Researcher: Which surface of the Escherichia tail fiber assembly protein does this antibody Fv cover?

Target: MINIKNFTPYIPENPPVAWASYLISEDGQDWYECQTQFAEDTYKVAYGSDGIVRSISGDVSALFPLNMSVAEVESLPDGADIDGNWVFDGESVVARTLTAEEWQANAESQRSALISD

Starting design: VH: QVQLQQSGPRLVRPSQTLSLTCAISGDSIGNNKVAWSWIRQSPSRGLEWLGRTKFRLVWRNDYAVSVKSRITVNPDTSRNQFTLQLNSVTPEDTALYYCARLFFNEDGGGPSYFDYWGQGTLVTVSS VL: QSALTQPASVSGSPGQSITISCTGTSSGKEKYIFINWYQQHPDKAPKVLLYEDNRRASGVSSRFSGSKSGNTASLTISGLQAEDQADYHCSSEKIGGQYVFGGGTKLTVL

Predicted complex (target, then binder):
Amino acid sequence: MINIKNFTPYIPENPPVAWASYLISEDGQDWYECQTQFAEDTYKVAYGSDGIVRSISGDVSALFPLNMSVAEVESLPDGADIDGNWVFDGESVVARTLTAEEWQANAESQRSALISD
Amino acid sequence: QVQLQQSGPRLVRPSQTLSLTCAISGDSIGNNKVAWSWIRQSPSRGLEWLGRTKFRLVWRNDYAVSVKSRITVNPDTSRNQFTLQLNSVTPEDTALYYCARLFFNEDGGGPSYFDYWGQGTLVTVSS
Amino acid sequence: QSALTQPASVSGSPGQSITISCTGTSSGKEKYIFINWYQQHPDKAPKVLLYEDNRRASGVSSRFSGSKSGNTASLTISGLQAEDQADYHCSSEKIGGQYVFGGGTKLTVL
């Protein structure tokens, strides 16, 4: 399965479209060119450096993985979403297990939102 | 401001080809952050996506499974417009036809939505 | 056949809140990830209200809100007004670059 890592902004030598934004992966692949590598009948998952899934589509051309990686998976678990509760573990999308520190940070953020004003 | 202006015949006979044109102003057909789509609406089927064309280094098309054998969507860069051709029509193809721009969310991707629509063209398929 | 099920009609009085549901028909499939909502007045093209389940399009009143629970997305219109009388359509992307719309809901403001 395809997993192309760490797309960042760049300017190609011969940009075919002047107003377009372009991305290049850490292994040197242009985002638009590499789209042909993905199968049509798979899910495409954009994930951040923390592994958290930020975008999911069945259409690779719907993604723009700015500062993210893109992986191809054949299936998604029930309830998979881009709500911060799902990670790509290198093979599949799995439910995110929060650390104690993350649980503490989430609880503090929720208290601050409730107390605001 | 993006505007989509439709043109084409309102009456087509069974077995013939339905052809519609959508002219674009306020955007370029080569905009690689969008796709250019055809959608139809009928009382029996509601809104039905038919297909699209998009520019991703080359022109790429996607078609609804239900019409894939009969449909072609063609870009025309010189006139900044795109067309629908639907072959071998029957009375069940009678519908209000829209062209629409499909916007792709740029910040990491996500669901696409149709942000600009043409005025609609009612096409009747009848002998 | 649409994979997204909406009630055929709903009604409400001015000032009330109403909710329109949109339910995916296939459990365990994740092709139904996000729901968009469109408003369509008579003789007009649809206009996007919400995308990505609950994000309002530019210029859309905060009276329109969205949520999702399980396989059911909901559009809620609070403070119902006469001009809210329209058809409402949900939509989603399917795998393979396909798009689907729900059957639509006619909202009547009484």

Modeller: It covers the target's strand around Ser55 and Ile56, the stretch from Asp59 to Phe64, a hydrophobic patch near Val17, and Asp41 through Tyr43. All structures and binding outcomes here are computed, not measured. Numbering is sequential along each chain, and I call binder residues heavy or light.

Researcher: Tell me plainly whether heavy E106V with heavy G110F helps or harms binding.

Modeller: Neither, really, by prediction. Heavy Glu106 has no steady partner, and valine only grazes target Phe64. Heavy Gly110 trades its backbone hydrogen bond to target Ser55 for a glancing phenylalanine contact. The start remains the working design.

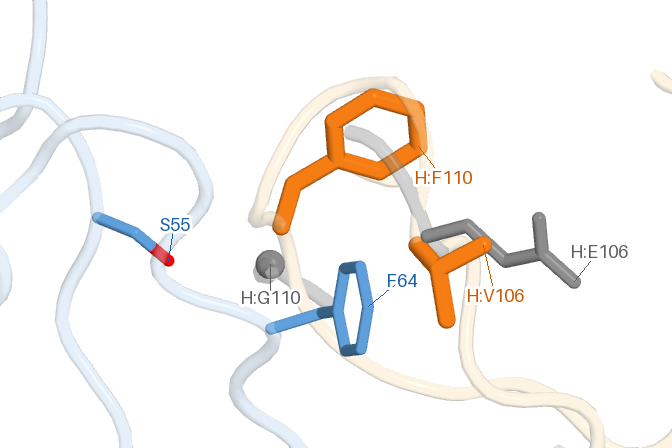
Heavy G110F and E106V beside target Ser55 and Phe64, with old side chains gray, new ones orange and target residues blue. Dashes in these pictures mark polar contacts in a single prediction; some don't hold up in repeat predictions, and the text doesn't count them.

Researcher: Assess whether heavy E106Q is likely to gain or lose affinity.

Modeller: Likely to gain, so it carries forward. Neither residue holds a steady contact. Elsewhere, heavy Gly110 gains a backbone hydrogen bond with target Ala62 and heavy Leu57 meets target Tyr22, while heavy Arg56 leaves target Ser61. Removing a negative charge may suit this acidic target.

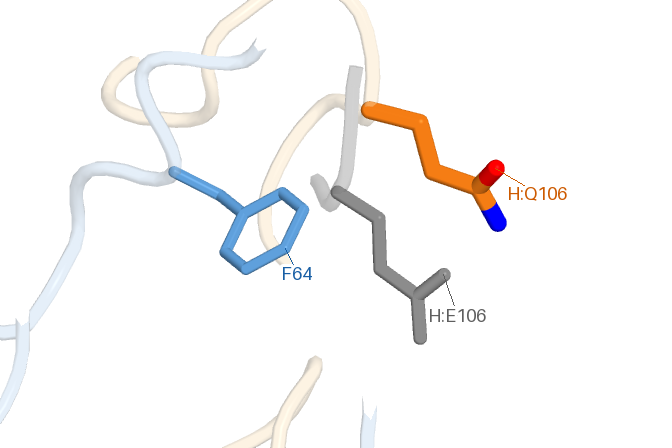
Heavy E106Q near target Phe64.

Researcher: State how heavy G109M with light G96S alters the interaction.

Modeller: The predicted interaction is greatly diminished. Both glycines make backbone hydrogen bonds, heavy Gly109 to target Ser55 and light Gly96 to target Glu40. The variant cannot be placed reliably, so its contacts are unknown, and neither edit can be blamed alone.

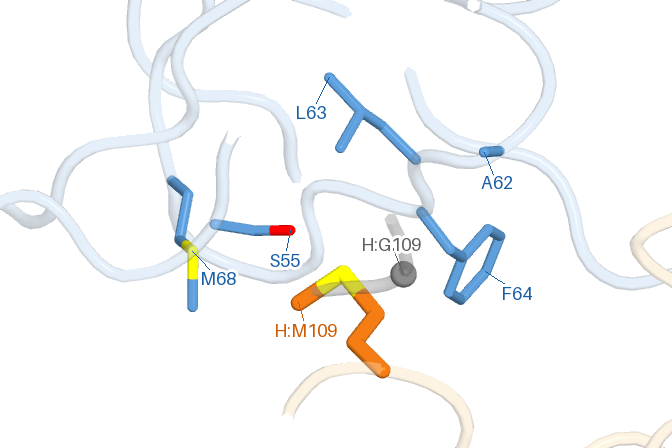
Heavy G109M among target Ser55, Leu63 and Phe64.

Researcher: True or false: the heavy G109Q variant binds less tightly than the working design.

Modeller: True, it is predicted to bind far less tightly. Glycine's backbone bonds to target Ser55, whereas glutamine yields no dependable arrangement. This single edit suggests the loop needs glycine's small size or backbone freedom here.

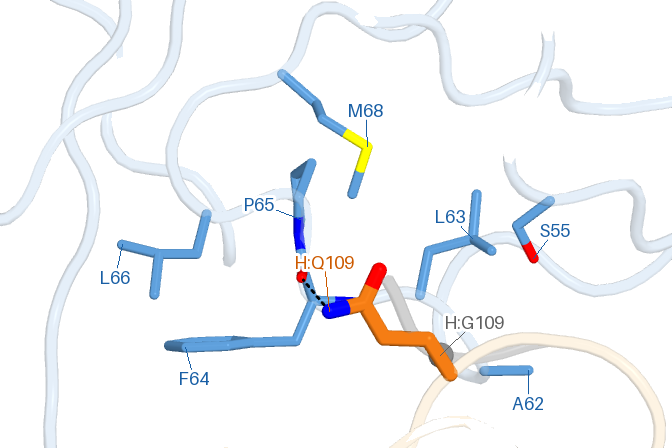
Heavy G109Q among target Ser55, Phe64 and Met68.

Researcher: How would you describe the impact of light E30L with light G96T?

Modeller: Strongly negative, most likely. Light Glu30 only brushes target Tyr43, while light Gly96 bonds to target Glu40's backbone. With no trustworthy structure for the variant, contacts cannot explain the loss.

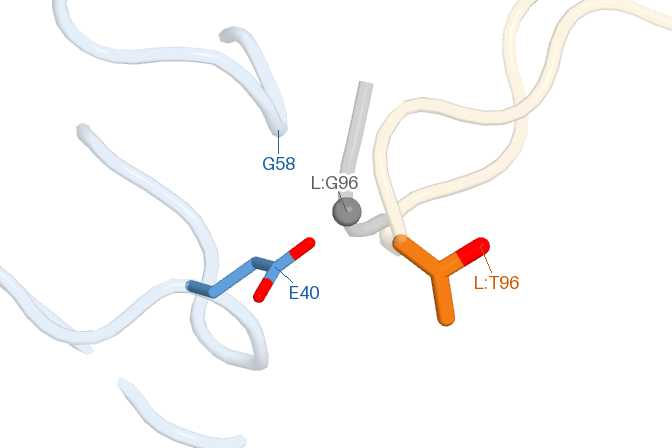
Light G96T near target Glu40 and Gly58, with the variant laid onto the working design's pose.

Researcher: So if I introduce heavy F55H and heavy F104L, does binding go down?

Modeller: Yes, predicted binding drops. Heavy Phe55 rests against target Val17, and heavy Phe104 against target Ala62. Where the replacements sit is uncertain. Histidine is more polar and leucine smaller, so either might weaken hydrophobic packing.

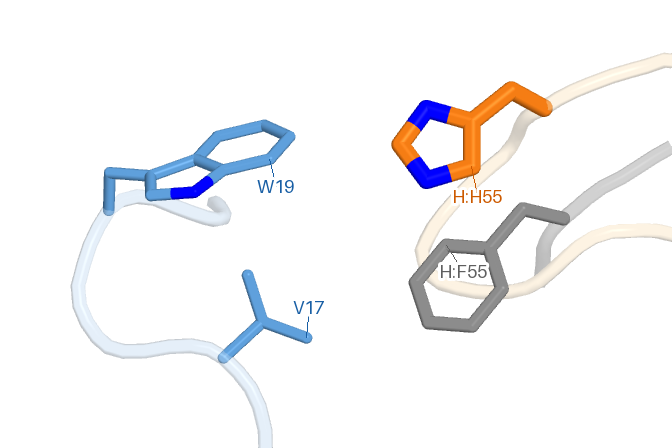
Heavy F55H beside target Val17 and Trp19.

Researcher: Does light I95L with light G97N help or harm?

Modeller: It helps greatly in the predictions, and both edits join the working design. Light Leu95 keeps isoleucine's contacts with target Asp41 and Tyr43 but loses Thr42. Light Asn97 lies against target Glu40, where glycine merely skimmed target Gly58 and Asp59. Packing also appears at target Ser57 and Ser61, although heavy Lys54 loses its polar bonds and heavy Leu57 leaves target Tyr22. The light loop may fit better, but the credit cannot be divided.

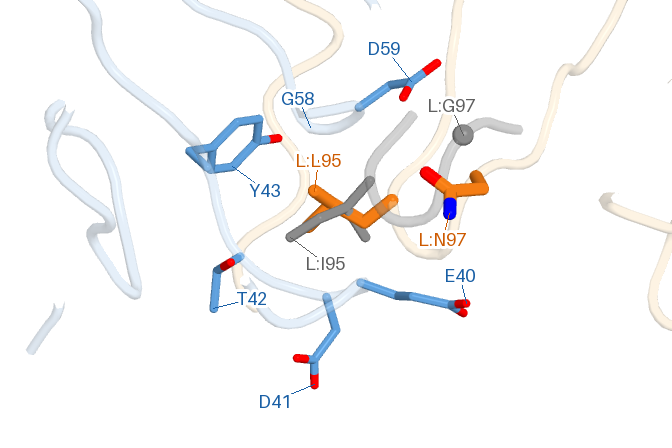
Light I95L and G97N beside target Glu40 through Tyr43, Gly58 and Asp59.

Researcher: Is heavy N32L likely to gain or lose affinity?

Modeller: Likely to gain, and it is kept. Asparagine's hydrogen bond to target Tyr32 gives way to leucine packing against target Trp19 and Ala20, a nonpolar patch that plausibly prefers a nonpolar partner. Heavy Lys54 also regains its bonds to target Asp59 and Ser61.

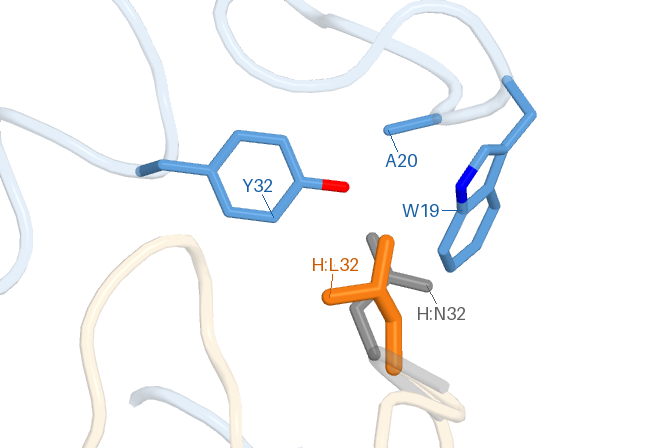
Heavy N32L beside target Trp19, Ala20 and Tyr32.

Researcher: How does heavy Q106I with heavy G109N alter the interaction?

Modeller: The modelled interaction is diminished. Heavy Gln106 by now rests on target Phe64, as does isoleucine. Heavy Asn109 replaces glycine's backbone bond to target Ile56 with bonds to target Ser55 and Phe64, while heavy Lys54 loses its two bonds. That fits a preference for glycine at heavy 109, though the pair doesn't isolate it.

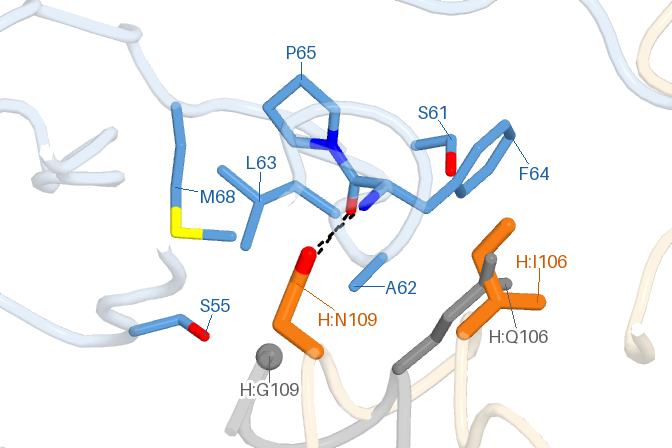
Heavy G109N and Q106I near target Ser55 and Phe64.

Researcher: True or false: the heavy G30L variant binds less tightly.

Modeller: False; predicted binding is roughly equal, so glycine stays. Leucine settles against target Trp19, which glycine hardly reaches. Heavy Leu32 already touches that ring, perhaps leaving little to gain.

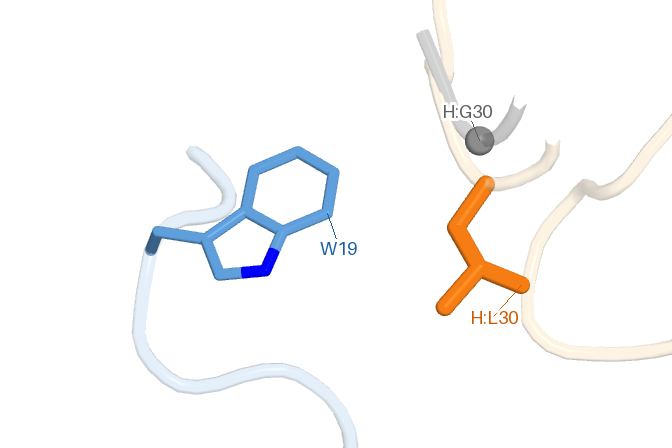
Heavy G30L beside target Trp19.

Researcher: What is the impact of heavy P111G with light R55K?

Modeller: Positive, most likely, and both carry forward. Neither original residue has a steady contact; heavy Gly111 now just reaches target Ile56, and light Lys55 grazes target Ile82. The benefit may be indirect: heavy Arg56 gains a hydrogen bond to target Ser61, heavy Gln106 meets target Ala62, and light Ile33 meets target Tyr43. Light Lys29, however, loses its salt bridge to target Glu74.

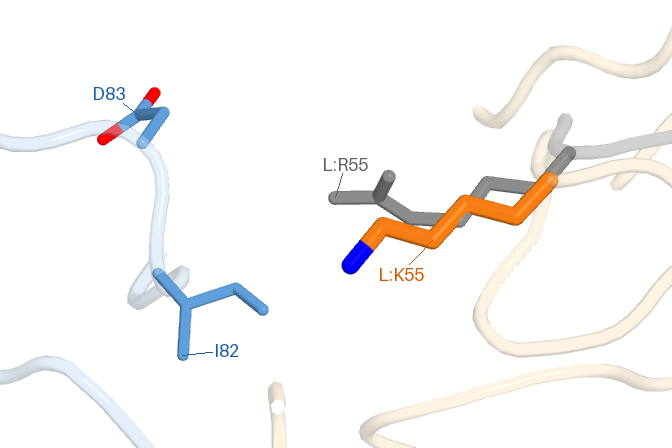
Light R55K near target Ile82 and Asp83.

Researcher: If I introduce heavy L57I, does binding go down?

Modeller: No, it is expected to hold steady, and leucine stays. Isoleucine retains target Val17 and Tyr32 as partners and adds Pro16 and Tyr22. Either hydrophobic shape seems adequate.

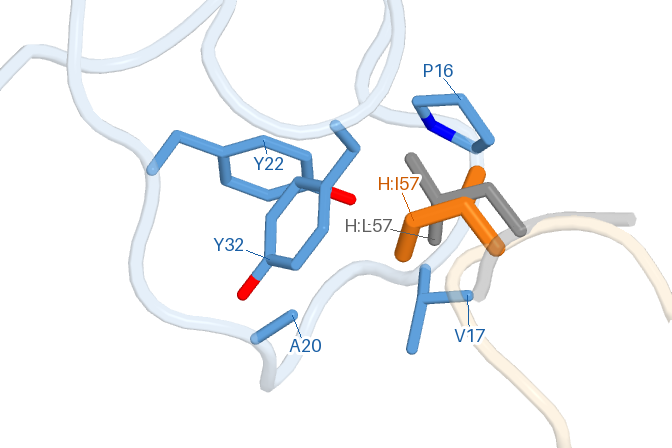
Heavy L57I among target Pro16, Val17, Tyr22 and Tyr32.

Researcher: Tell me whether light G96L helps or harms.

Modeller: Neither, as computed, so it isn't kept. Leucine preserves the backbone bond to target Glu40 and adds packing there and on Asp41, while light Glu93 loses contacts with target Gly58 and Asp59. Glycine therefore seems dispensable here. The losses with serine and threonine may reflect their accompanying edits or those particular side chains.

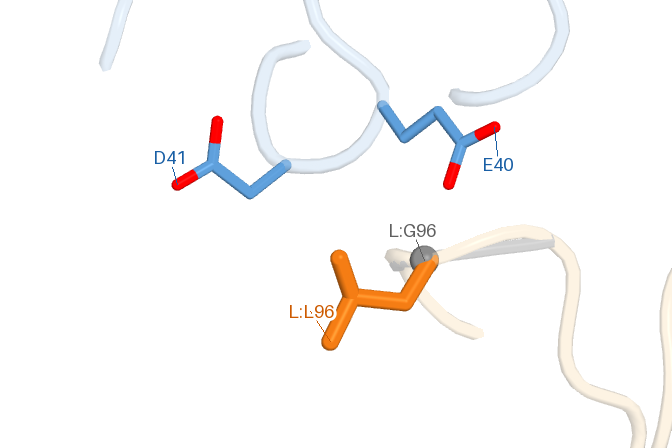
Light G96L beside target Glu40 and Asp41.

Researcher: Assess whether heavy G110Y with light K29Q gains or loses affinity.

Modeller: It is likely to lose affinity. Both original residues make only faint contacts. Heavy Tyr110 presses against target Ser55, Leu63, Phe64 and Met68 and bonds to Phe64's backbone, while light Gln29's backbone bonds to target Tyr43. But heavy Leu32 shifts from target Trp19 to Val17, and heavy Lys54 loses its polar bonds. Local gains may come at the expense of the wider fit.

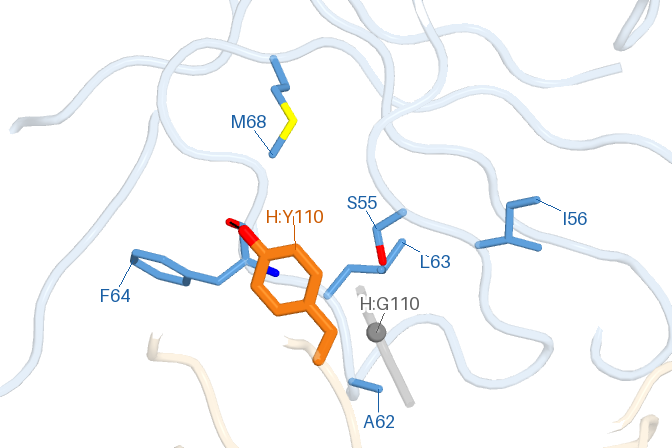
Heavy G110Y among target Ser55, Leu63, Phe64 and Met68.

Researcher: State how heavy R52K with light K29R alters the interaction.

Modeller: The predicted interaction is essentially unaltered, and neither is kept. Heavy Arg52's salt bridge to target Asp59 fades to a slight touch with lysine. Light Arg29 turns faint contacts into a salt bridge with target Asp41 and hydrogen bonds to the backbones of target Asp41 and Glu74. Loss and gain may cancel.

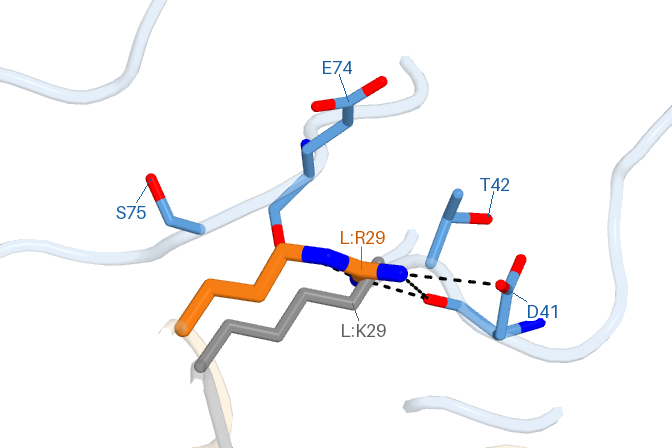
Light K29R near target Asp41 and Glu74.

Researcher: Which design ranks best overall?

Modeller: The one carrying heavy N32L, E106Q and P111G with light R55K, I95L and G97N. It is predicted to bind far better than the start, with a confidently modelled interface.

Final design: VH: QVQLQQSGPRLVRPSQTLSLTCAISGDSIGNLKVAWSWIRQSPSRGLEWLGRTKFRLVWRNDYAVSVKSRITVNPDTSRNQFTLQLNSVTPEDTALYYCARLFFNQDGGGGSYFDYWGQGTLVTVSS VL: QSALTQPASVSGSPGQSITISCTGTSSGKEKYIFINWYQQHPDKAPKVLLYEDNKRASGVSSRFSGSKSGNTASLTISGLQAEDQADYHCSSEKLGNQYVFGGGTKLTVL

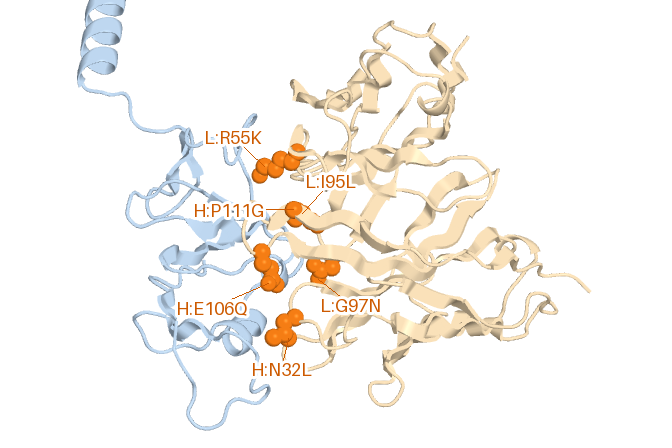
The final complex, with the target pale blue, the binder pale orange and side chains differing from the start as orange spheres.

Researcher: What does this target want from a binder?

Modeller: The predictions favor hydrophobic side chains at heavy 32, 55 and 57 against target Trp19, Val17 and Tyr32, and glutamine over glutamate at heavy 106. Heavy Arg52 and Lys54 pair with target Asp59, beside heavy Phe104's packing and heavy Arg56's bond to target Ser61. Light Ile33, Phe34 and Leu95 cover target Ile56, Ile82 and Tyr43, while light Glu93 bonds to target Ser57. Light Leu95 with Asn97, and heavy Gly111 with light Lys55, are supported only as pairs.

The predictions argue against replacing heavy Gly109, or heavy Phe55 and Phe104 together. Aromatic bulk at heavy 110 brings no predicted gain in either pairing, and extra contacts alone are a poor reason to keep an edit.